Scientist: The target is a DUF2141 domain-containing protein from Caulobacteraceae: MLKTLSLAVAMTLSATGAAAAELTLEFPEVGGGGQVSIAVFDNGEGWLRRTRPVWAETRAVGAGPIRVTRDLPPGAYAVMAYHDRNANGRLDTLPVGLPTEAYGFSNNSRGLFGPPAWRQAAFQLTGSGARQLIRLR

The starting binder is a nanobody: QVQLAETGGGLVQPGGARTLSCAASESISSLDTIGWYRQAPGKPRELVAEIALFNYLRYGDSLKGRFTISRDNAANTVNLQMNNLAPEDTALYYCNAKRYKDRDATDYWGQGTQVTVSS

The two are predicted to dock like this:
């Protein structure tokens, strides 16, 4: 009975929209100026290699917490972010893997001497959406 | 359109050192990755070194810590320091940069600079 799909004008776009869910990232207590660089990955290889994120964004640090959203297909995701206090675009590790900038990862996960493994940082984005509150330290 | 230009190639003795430089027509901080690939005659092009997202450094497996990539923001260049060069390092060295959009990447390539290691 719904073969007519009375929304013929926007049928293709509505099907695309129905496959998306809202991911919200929040970075509380970011102060001191600079910017926050954010990358979201949907697979372990991209996570390991820092390549082909599904979403990358840089936001200036303002007066309050940073909140960003994006519509993405349901599935597994992981987030890495760092606070670049002087906006130089660098997140270097020392020879022993210690970071020089404040950073954070989804699930507030951490590795011993660097970023956590994919399975530690990954979370599910379901049809009802997902929210990740990530502390940069 | 990003244009990349390599300098620093040439003939070098075995065991020698050389620094390659890649200049970019746009700020290198606006590129998602930038680095070096090489291609020896009859071989596929392979990664040498790159600066990936979040300034993560990646090196090709065969280089064993002899090569170091670095960024010079004031000169707007990315440099490759090559040490203890051997004949197997003879290749055309290309600068490469990428911009990501979603899962796709746009690649930018330089013309390449030849490094030849022989006595």
């Amino acid at each position: 009975m719904l073969k007519t799909l009375s929304l013929a004008v926007a049928m293709t776009l509505s099907a695309t929209g129905a496959a998306a869910a809202e991911l919200t990232l929040e970075f509380p207590e970011v102060g001191g100026g600079g910017q926050v660089s954010i990358a979201v990955f949907d697979n372990g290889e991209g996570w390991l290699r820092r390549t082909r994120p599904v979403w990358a964004e840089t936001r200036a640090v303002g007066a309050g917490p940073i909140r960003v959203t994006r519509d993405l297909p349901p599935g597994a995701y992981a987030v890495m972010a760092y606070h670049d206090r002087n906006a130089n675009g660098r997140l270097d590790t020392l020879p022993v893997g210690l970071p020089t900038e404040a950073y954070g990862f989804s699930n507030n996960s951490r590795g011993l001497f660097g970023p956590p493994a994919w399975r530690q940082a990954a979370f599910q984005l379901t049809g009802s959406g997902a929210r990740q509150l990530i502390r940069l330290r | 359109q990003v244009q990349l230009a390599e300098t620093g190639g040439g003939l070098v003795q075995p065991g020698g050192a050389r620094t390659l430089s890649c200049a970019a027509s746009e700020s290198i901080s606006s590129l998602d990755t930038i680095g070096w690939y090489r291609q020896a005659p009859g071989k596929p092009r392979e990664l040498v070194a790159e600066i990936a997202l979040f300034n993560y450094l990646r090196y090709g497996d065969s280089l064993k810590g002899r090569f170091t990539i670095s960024r010079d923001n004031a000169a707007n260049t990315v440099n490759l320091q090559m040490n203890n060069l051997a004949p197997e390092d003879t290749a055309l060295y290309y600068c490469n940069a990428k911009r990501y959009k979603d899962r796709d990447a746009t690649d930018y390539w330089g013309q390449g600079t030849q490094v030849t290691v022989s006595s």

Where do they meet?

Colleague: Around the target's arginine-rich stretch from Arg49 to Pro53 and the neighbouring strands. The binder's CDR2 and CDR3 make the contacts, with Phe54 against the target's Ala39, Met80, Ala81, Tyr82 and Leu91. Numbering is sequential along each chain. All structures and outcomes here are computed, not measured.

Scientist: Each step mutates the binder that is best so far, the incumbent. Does threonine in place of Tyr56, with serine in place of Ala105, disrupt association?

Colleague: Yes, association is predicted to suffer. Tyr56 in CDR2 lies against the target's Arg50, while Ala105 in CDR3 only grazes its Arg52. The variant has no reliable placement. Losing the ring may matter, but the mutations aren't separated.

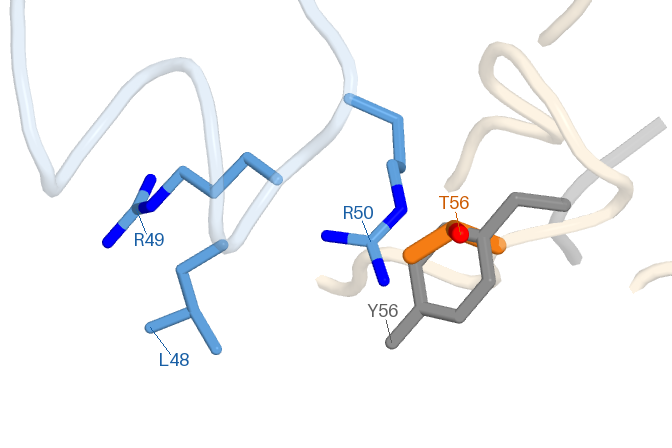
Threonine in place of Tyr56 near the target's Leu48, Arg49 and Arg50, with the old side chain gray, the new orange and the target blue. Throughout, dashed lines are the polar contacts of just the one model drawn; the description keeps to bonds found in a majority of the models.

Scientist: Does arginine in place of Lys98 reduce binding?

Colleague: No, predicted binding holds. Neither side chain keeps a contact from this CDR3 position, though the binder's Arg58 now rests on the target's Thr51. The incumbent stays.

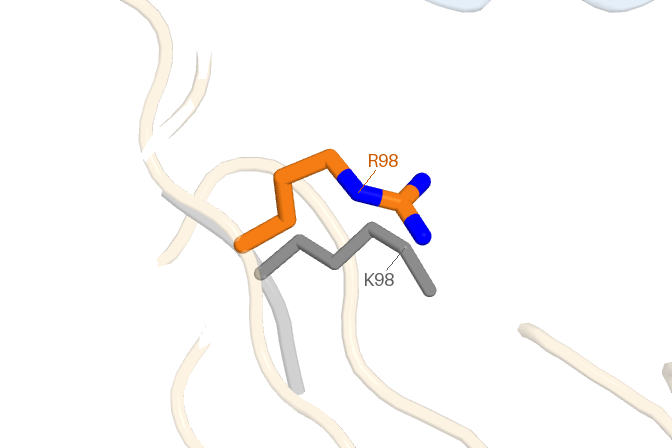
Arginine in place of Lys98, with no target residue close enough to draw.

Scientist: I'm considering ordering glutamine in place of Tyr100. Better or worse?

Colleague: Worse; predicted binding drops. This CDR3 tyrosine covers the target's Thr51, Arg52 and Pro53, and the glutamine variant finds no convincing pose. Aromatic rings stack well on proline and arginine, which a flexible amide probably can't match.

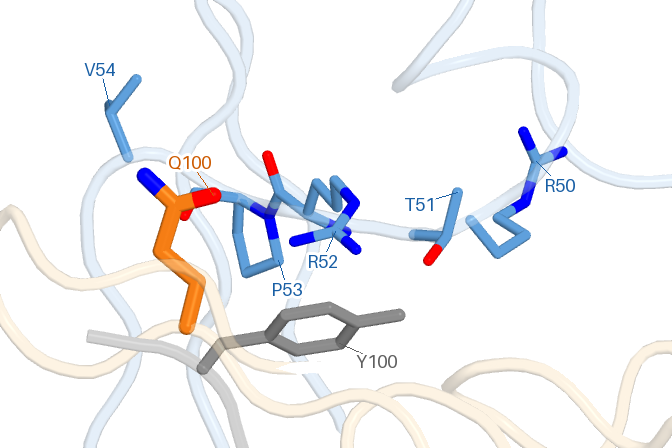
Glutamine in place of Tyr100, beside the target's Thr51, Arg52 and Pro53.

Scientist: Does tryptophan in place of Leu53 disrupt association?

Colleague: Yes, in the prediction it does. Leu53 in CDR2 nestles against the target's Arg50 and Pro53, and with tryptophan the docking becomes uncertain. I infer that the space suits leucine's size and shape.

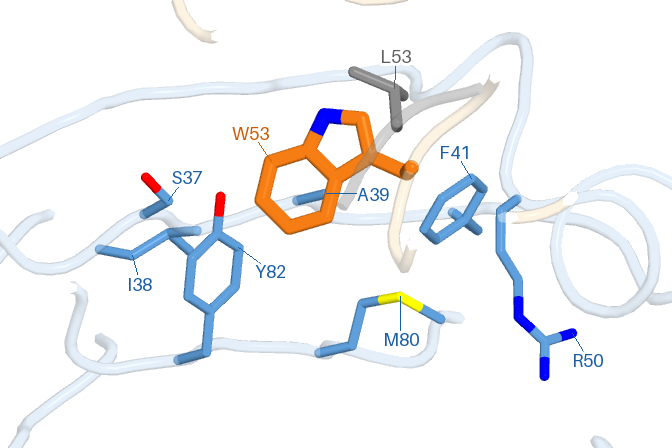
Tryptophan in place of Leu53, near the target's Ala39, Phe41 and Arg50.

Scientist: Does leucine in place of Tyr100, with tyrosine in place of Asp104, reduce binding?

Colleague: Yes, predicted binding falls, and no dependable pose remains. Asp104 only brushes the target's Arg52, whereas Tyr100 makes broad contact. As with glutamine, the missing ring is a plausible cause, though the second mutation may contribute.

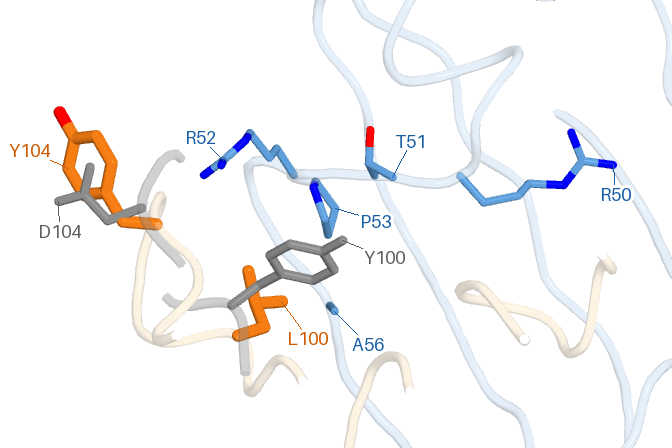
Leucine in place of Tyr100 and tyrosine in place of Asp104, overlaid on the earlier pose by the target's Arg52 and Pro53.

Scientist: Is arginine in place of Tyr56 better or worse?

Colleague: Worse, by the prediction, with no clear docking. It trades a ring lying on the target's Arg50 for a positive charge near two target arginines, so lost packing and repulsion could both count.

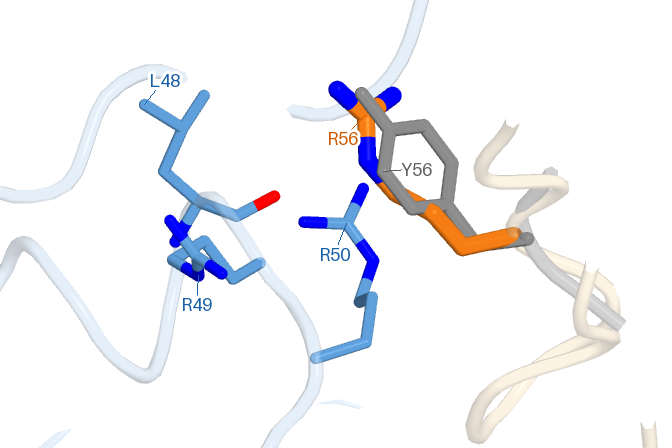
Arginine in place of Tyr56, beside the target's Arg49 and Arg50.

Scientist: Does phenylalanine in place of Ala52, with methionine in place of Tyr56, disrupt association?

Colleague: Yes, modelled association weakens and the pose is uncertain. Ala52 in CDR2 skims the target's Arg49 and Arg50, so phenylalanine may crowd them. Methionine, like the other replacements for Tyr56, lacks a ring.

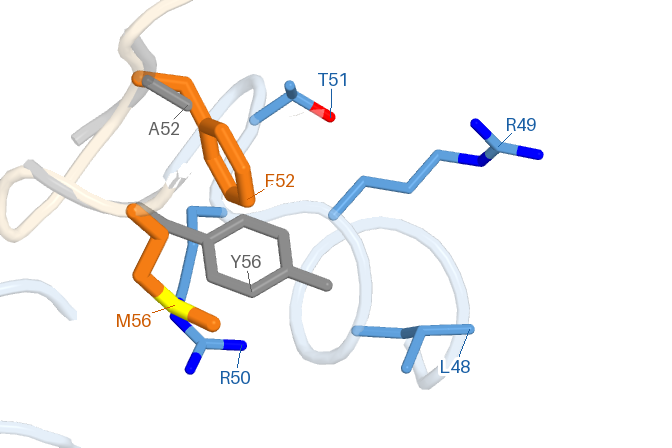
Methionine in place of Tyr56 and phenylalanine in place of Ala52, overlaid on the earlier pose by the target's Arg49 and Arg50.

Scientist: Does asparagine in place of Arg58, with glutamate in place of Asp102, reduce binding?

Colleague: No, predicted binding rises greatly, making this the incumbent. Arg58 in CDR2 puts a positive charge near the target's Arg49; neutral asparagine packs against that residue and hydrogen-bonds to its backbone. The binder's Leu53 also gains a backbone hydrogen bond with the target's Arg50. In CDR3, Glu102 only grazes the target's Pro53 and Val54, as aspartate does. Relieved repulsion is plausible, but neither mutation is tested alone.

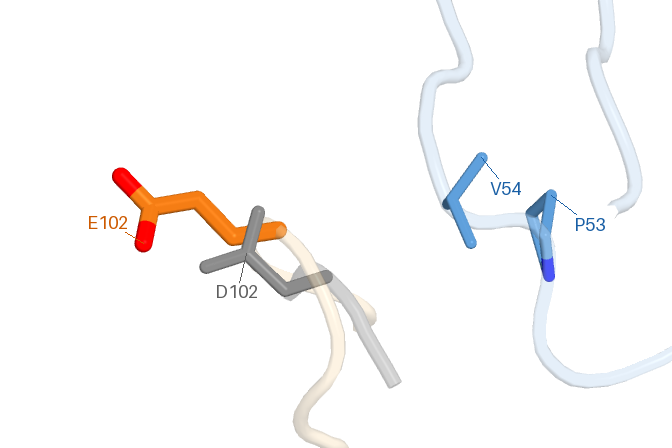
Glutamate in place of Asp102, near the target's Pro53 and Val54.

Scientist: On this background, is arginine in place of Lys98 better or worse?

Colleague: Better; predicted binding improves, and it is carried forward. Lysine has no steady contact, while arginine comes near the target's Arg52. Like charges don't explain a gain, although arginines can stack. Since this mutation was neutral earlier, its value apparently depends on context.

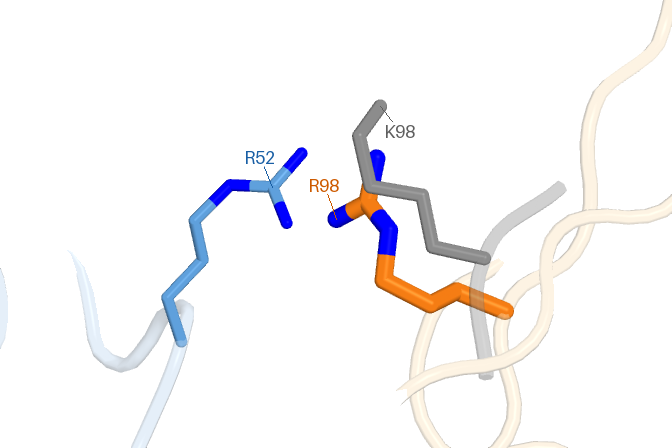
Arginine in place of Lys98, near the target's Arg52.

Scientist: Does arginine in place of Leu53, with tyrosine in place of Arg103, disrupt association?

Colleague: Yes, severely in the prediction, leaving no trustworthy pose. Leu53's snug fit gives way to a charge beside the target's Arg50, and the binder loses Arg103, which hydrogen-bonds from CDR3 to the target's Asp71 backbone. Either could be responsible.

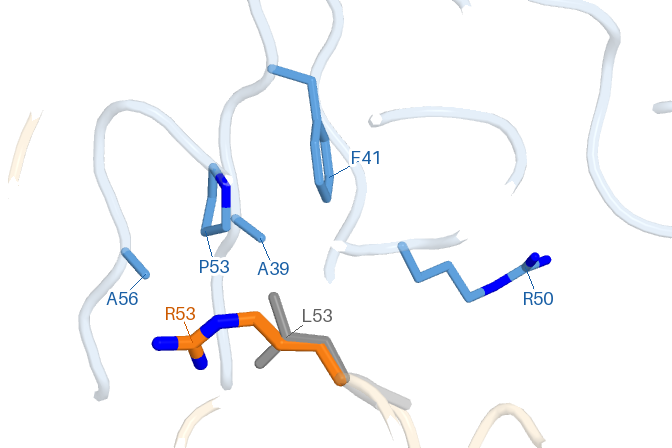
Arginine in place of Leu53, near the target's Phe41, Arg50 and Pro53.

Scientist: Take isoleucine in place of Leu31, asparagine in place of Asp32 and leucine in place of Ile34. Do they reduce binding?

Colleague: No, they increase predicted binding, and all three join the incumbent. These CDR1 positions have no lasting target contact before or after, so contacts don't explain the gain.

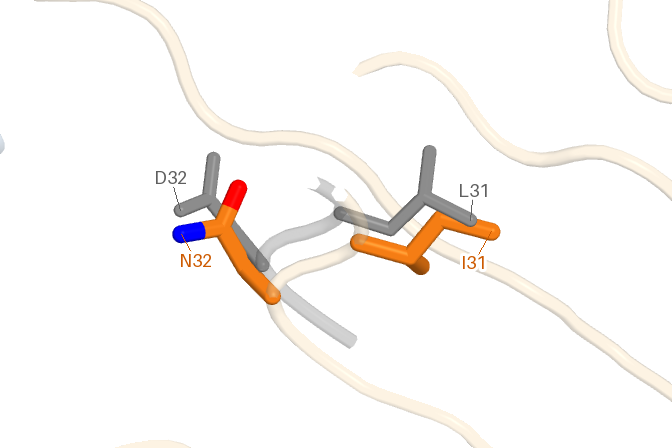
Isoleucine in place of Leu31 and asparagine in place of Asp32, with no target residue close enough to draw.

Scientist: Would glutamate in place of Ser29, serine in place of Glu102 and lysine in place of Asp107 be better or worse?

Colleague: Far worse; predicted binding drops sharply. In the incumbent, Glu102 now packs on the target's Trp55, pairs backbones with its Ala56 and forms a salt bridge with its Arg70. Serine merely brushes the target's Val54 and Trp55. Lysine loses the salt bridge from CDR3's Asp107 to the target's Arg52, and CDR1's position 29 loses a faint touch on the target's Asn88. The lost charge pairs are the likeliest cause.

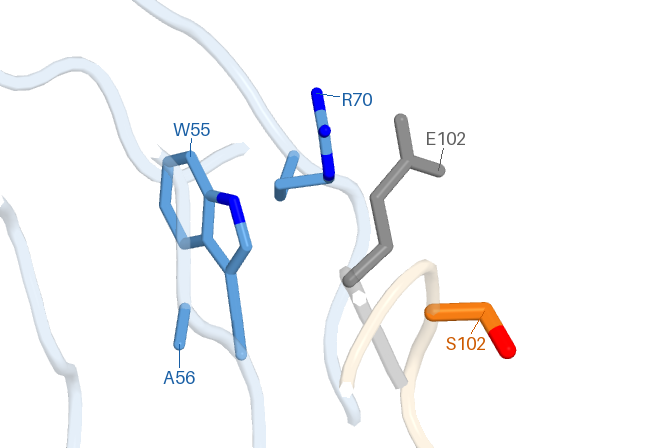
Serine in place of Glu102, by the target's Trp55, Ala56 and Arg70.

Scientist: Do valine in place of Leu53, lysine in place of Tyr59 and glycine in place of Asp107 disrupt association?

Colleague: Yes, predicted association is much weaker. Valine keeps leucine's contacts, but position 59 in CDR2 stops grazing the target's Arg49, and Asp107's salt bridge goes. The pose shifts: the binder's Tyr56 leaves the target's Arg49, Tyr100 slides from the target's Arg52 toward its Trp55 and Ala56, and Phe54 reaches its Ile38. Asp107 may anchor CDR3, though it isn't isolated.

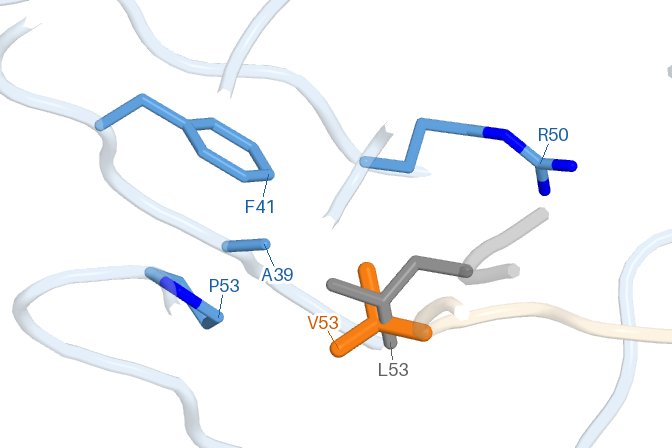
Valine in place of Leu53, near the target's Arg50 and Pro53.

Scientist: Do serine in place of Ala52, tryptophan in place of Asn58 and serine in place of Glu102 reduce binding?

Colleague: Yes, predicted binding falls steeply, with no settled pose. Ala52 now rests on the target's Arg50, Asn58 bonds to its Arg49 backbone, and Glu102 pairs with its Arg70. All three sites change, so blame can't be divided.

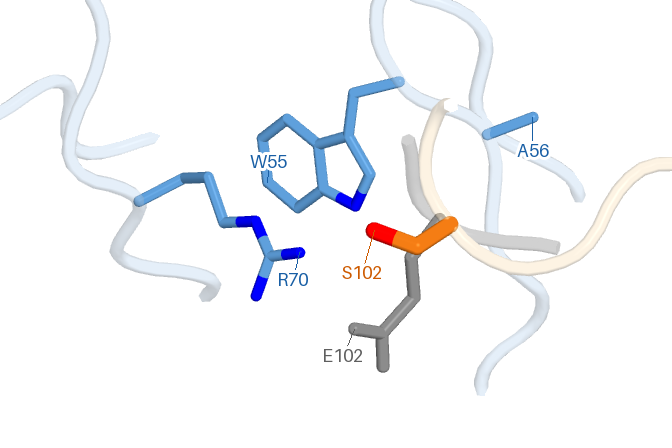
Serine in place of Glu102, overlaid on the earlier pose by the target's Trp55, Ala56 and Arg70.

Scientist: Is isoleucine in place of Leu57 better or worse?

Colleague: Neither; predicted binding is about the same, so leucine stays. This CDR2 position holds no target contact either way, though the binder's Tyr100 picks up the target's Ala56.

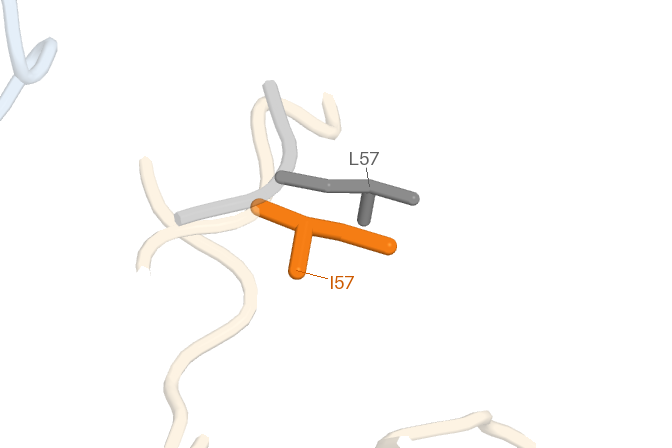
Isoleucine in place of Leu57, with no target residue close enough to draw.

Scientist: Do alanine in place of Ser29, proline in place of Glu50 and aspartate in place of Glu102 disrupt association?

Colleague: Yes, badly in the prediction, and the placement is unreliable. Ser29 and CDR2's Glu50 only skim the target's Asn88 and Thr51, respectively. Proline could distort the binder's strand, and the shorter aspartate may not reach the target's Arg70.

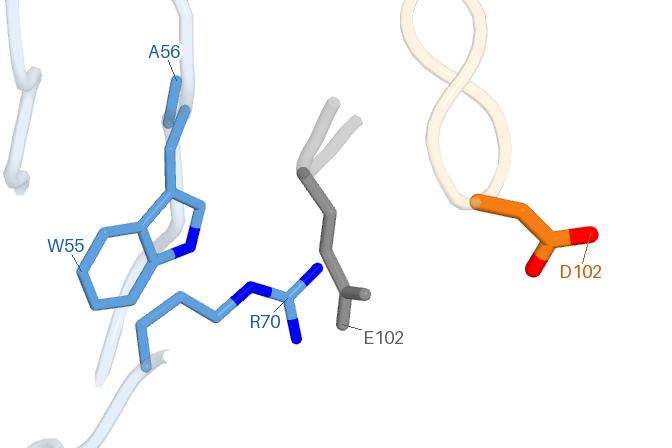
Aspartate in place of Glu102, overlaid on the earlier pose by the target's Trp55, Ala56 and Arg70.

Scientist: Does lysine in place of Arg98, with threonine in place of Asp104, reduce binding?

Colleague: Yes, predicted binding declines. Arg98 now packs against the target's Arg52 despite their shared charge, and lysine loses that contact. Position 104 has no steady contact either way. This fits arginine's earlier gain, though threonine may contribute.

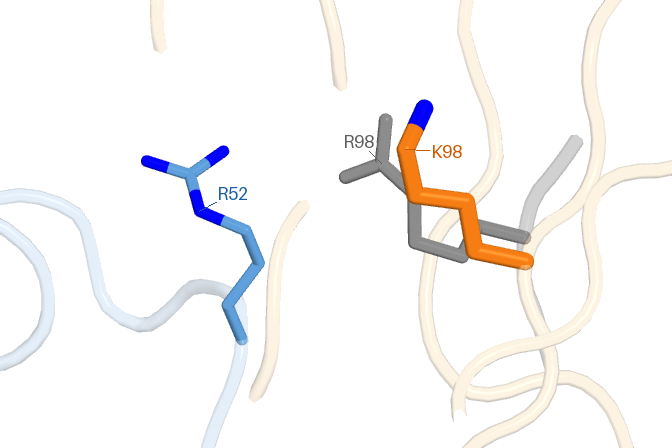
Lysine in place of Arg98, near the target's Arg52.

Scientist: Which design is best overall?

Colleague: The one carrying Ile31, Asn32, Leu34, Asn58, Arg98 and Glu102, predicted to bind far better than the start, with a confident interface: QVQLAETGGGLVQPGGARTLSCAASESISSINTLGWYRQAPGKPRELVAEIALFNYLNYGDSLKGRFTISRDNAANTVNLQMNNLAPEDTALYYCNARRYKERDATDYWGQGTQVTVSS

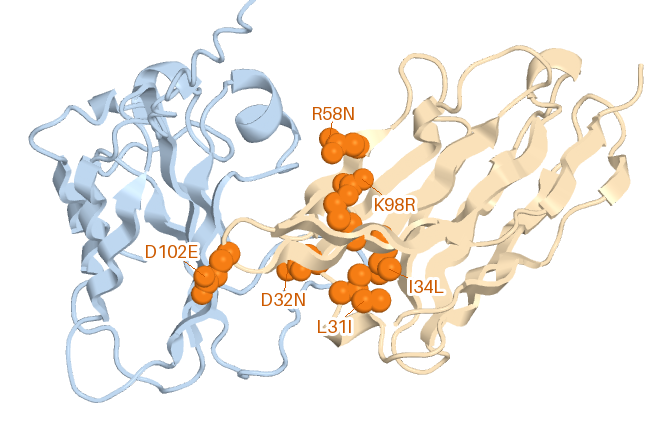
The final complex, with the target pale blue, the binder pale orange and side chains that differ from the start as orange spheres.

Scientist: So what does this target want?

Colleague: The predictions favor aromatics at binder positions 56 and 100, lying on the target's Arg49 to Pro53 stretch, with leucine at 53 and a small residue at 52. Phe54 covers the patch around the target's Met80 and Tyr82, though no step varies it.

They also favor neutral asparagine at 58, glutamate at 102 for the target's Arg70, aspartate at 107 for its Arg52, and arginine at 103 for its Asp71 backbone, although that evidence comes from combined mutations. Avoid removing those rings or acids, adding bulk at 52, 53 or 58, or placing positive charge beside the target's Arg49 and Arg50. Charge alone isn't decisive: the binder's Arg98 is favored where it can lie against the target's Arg52.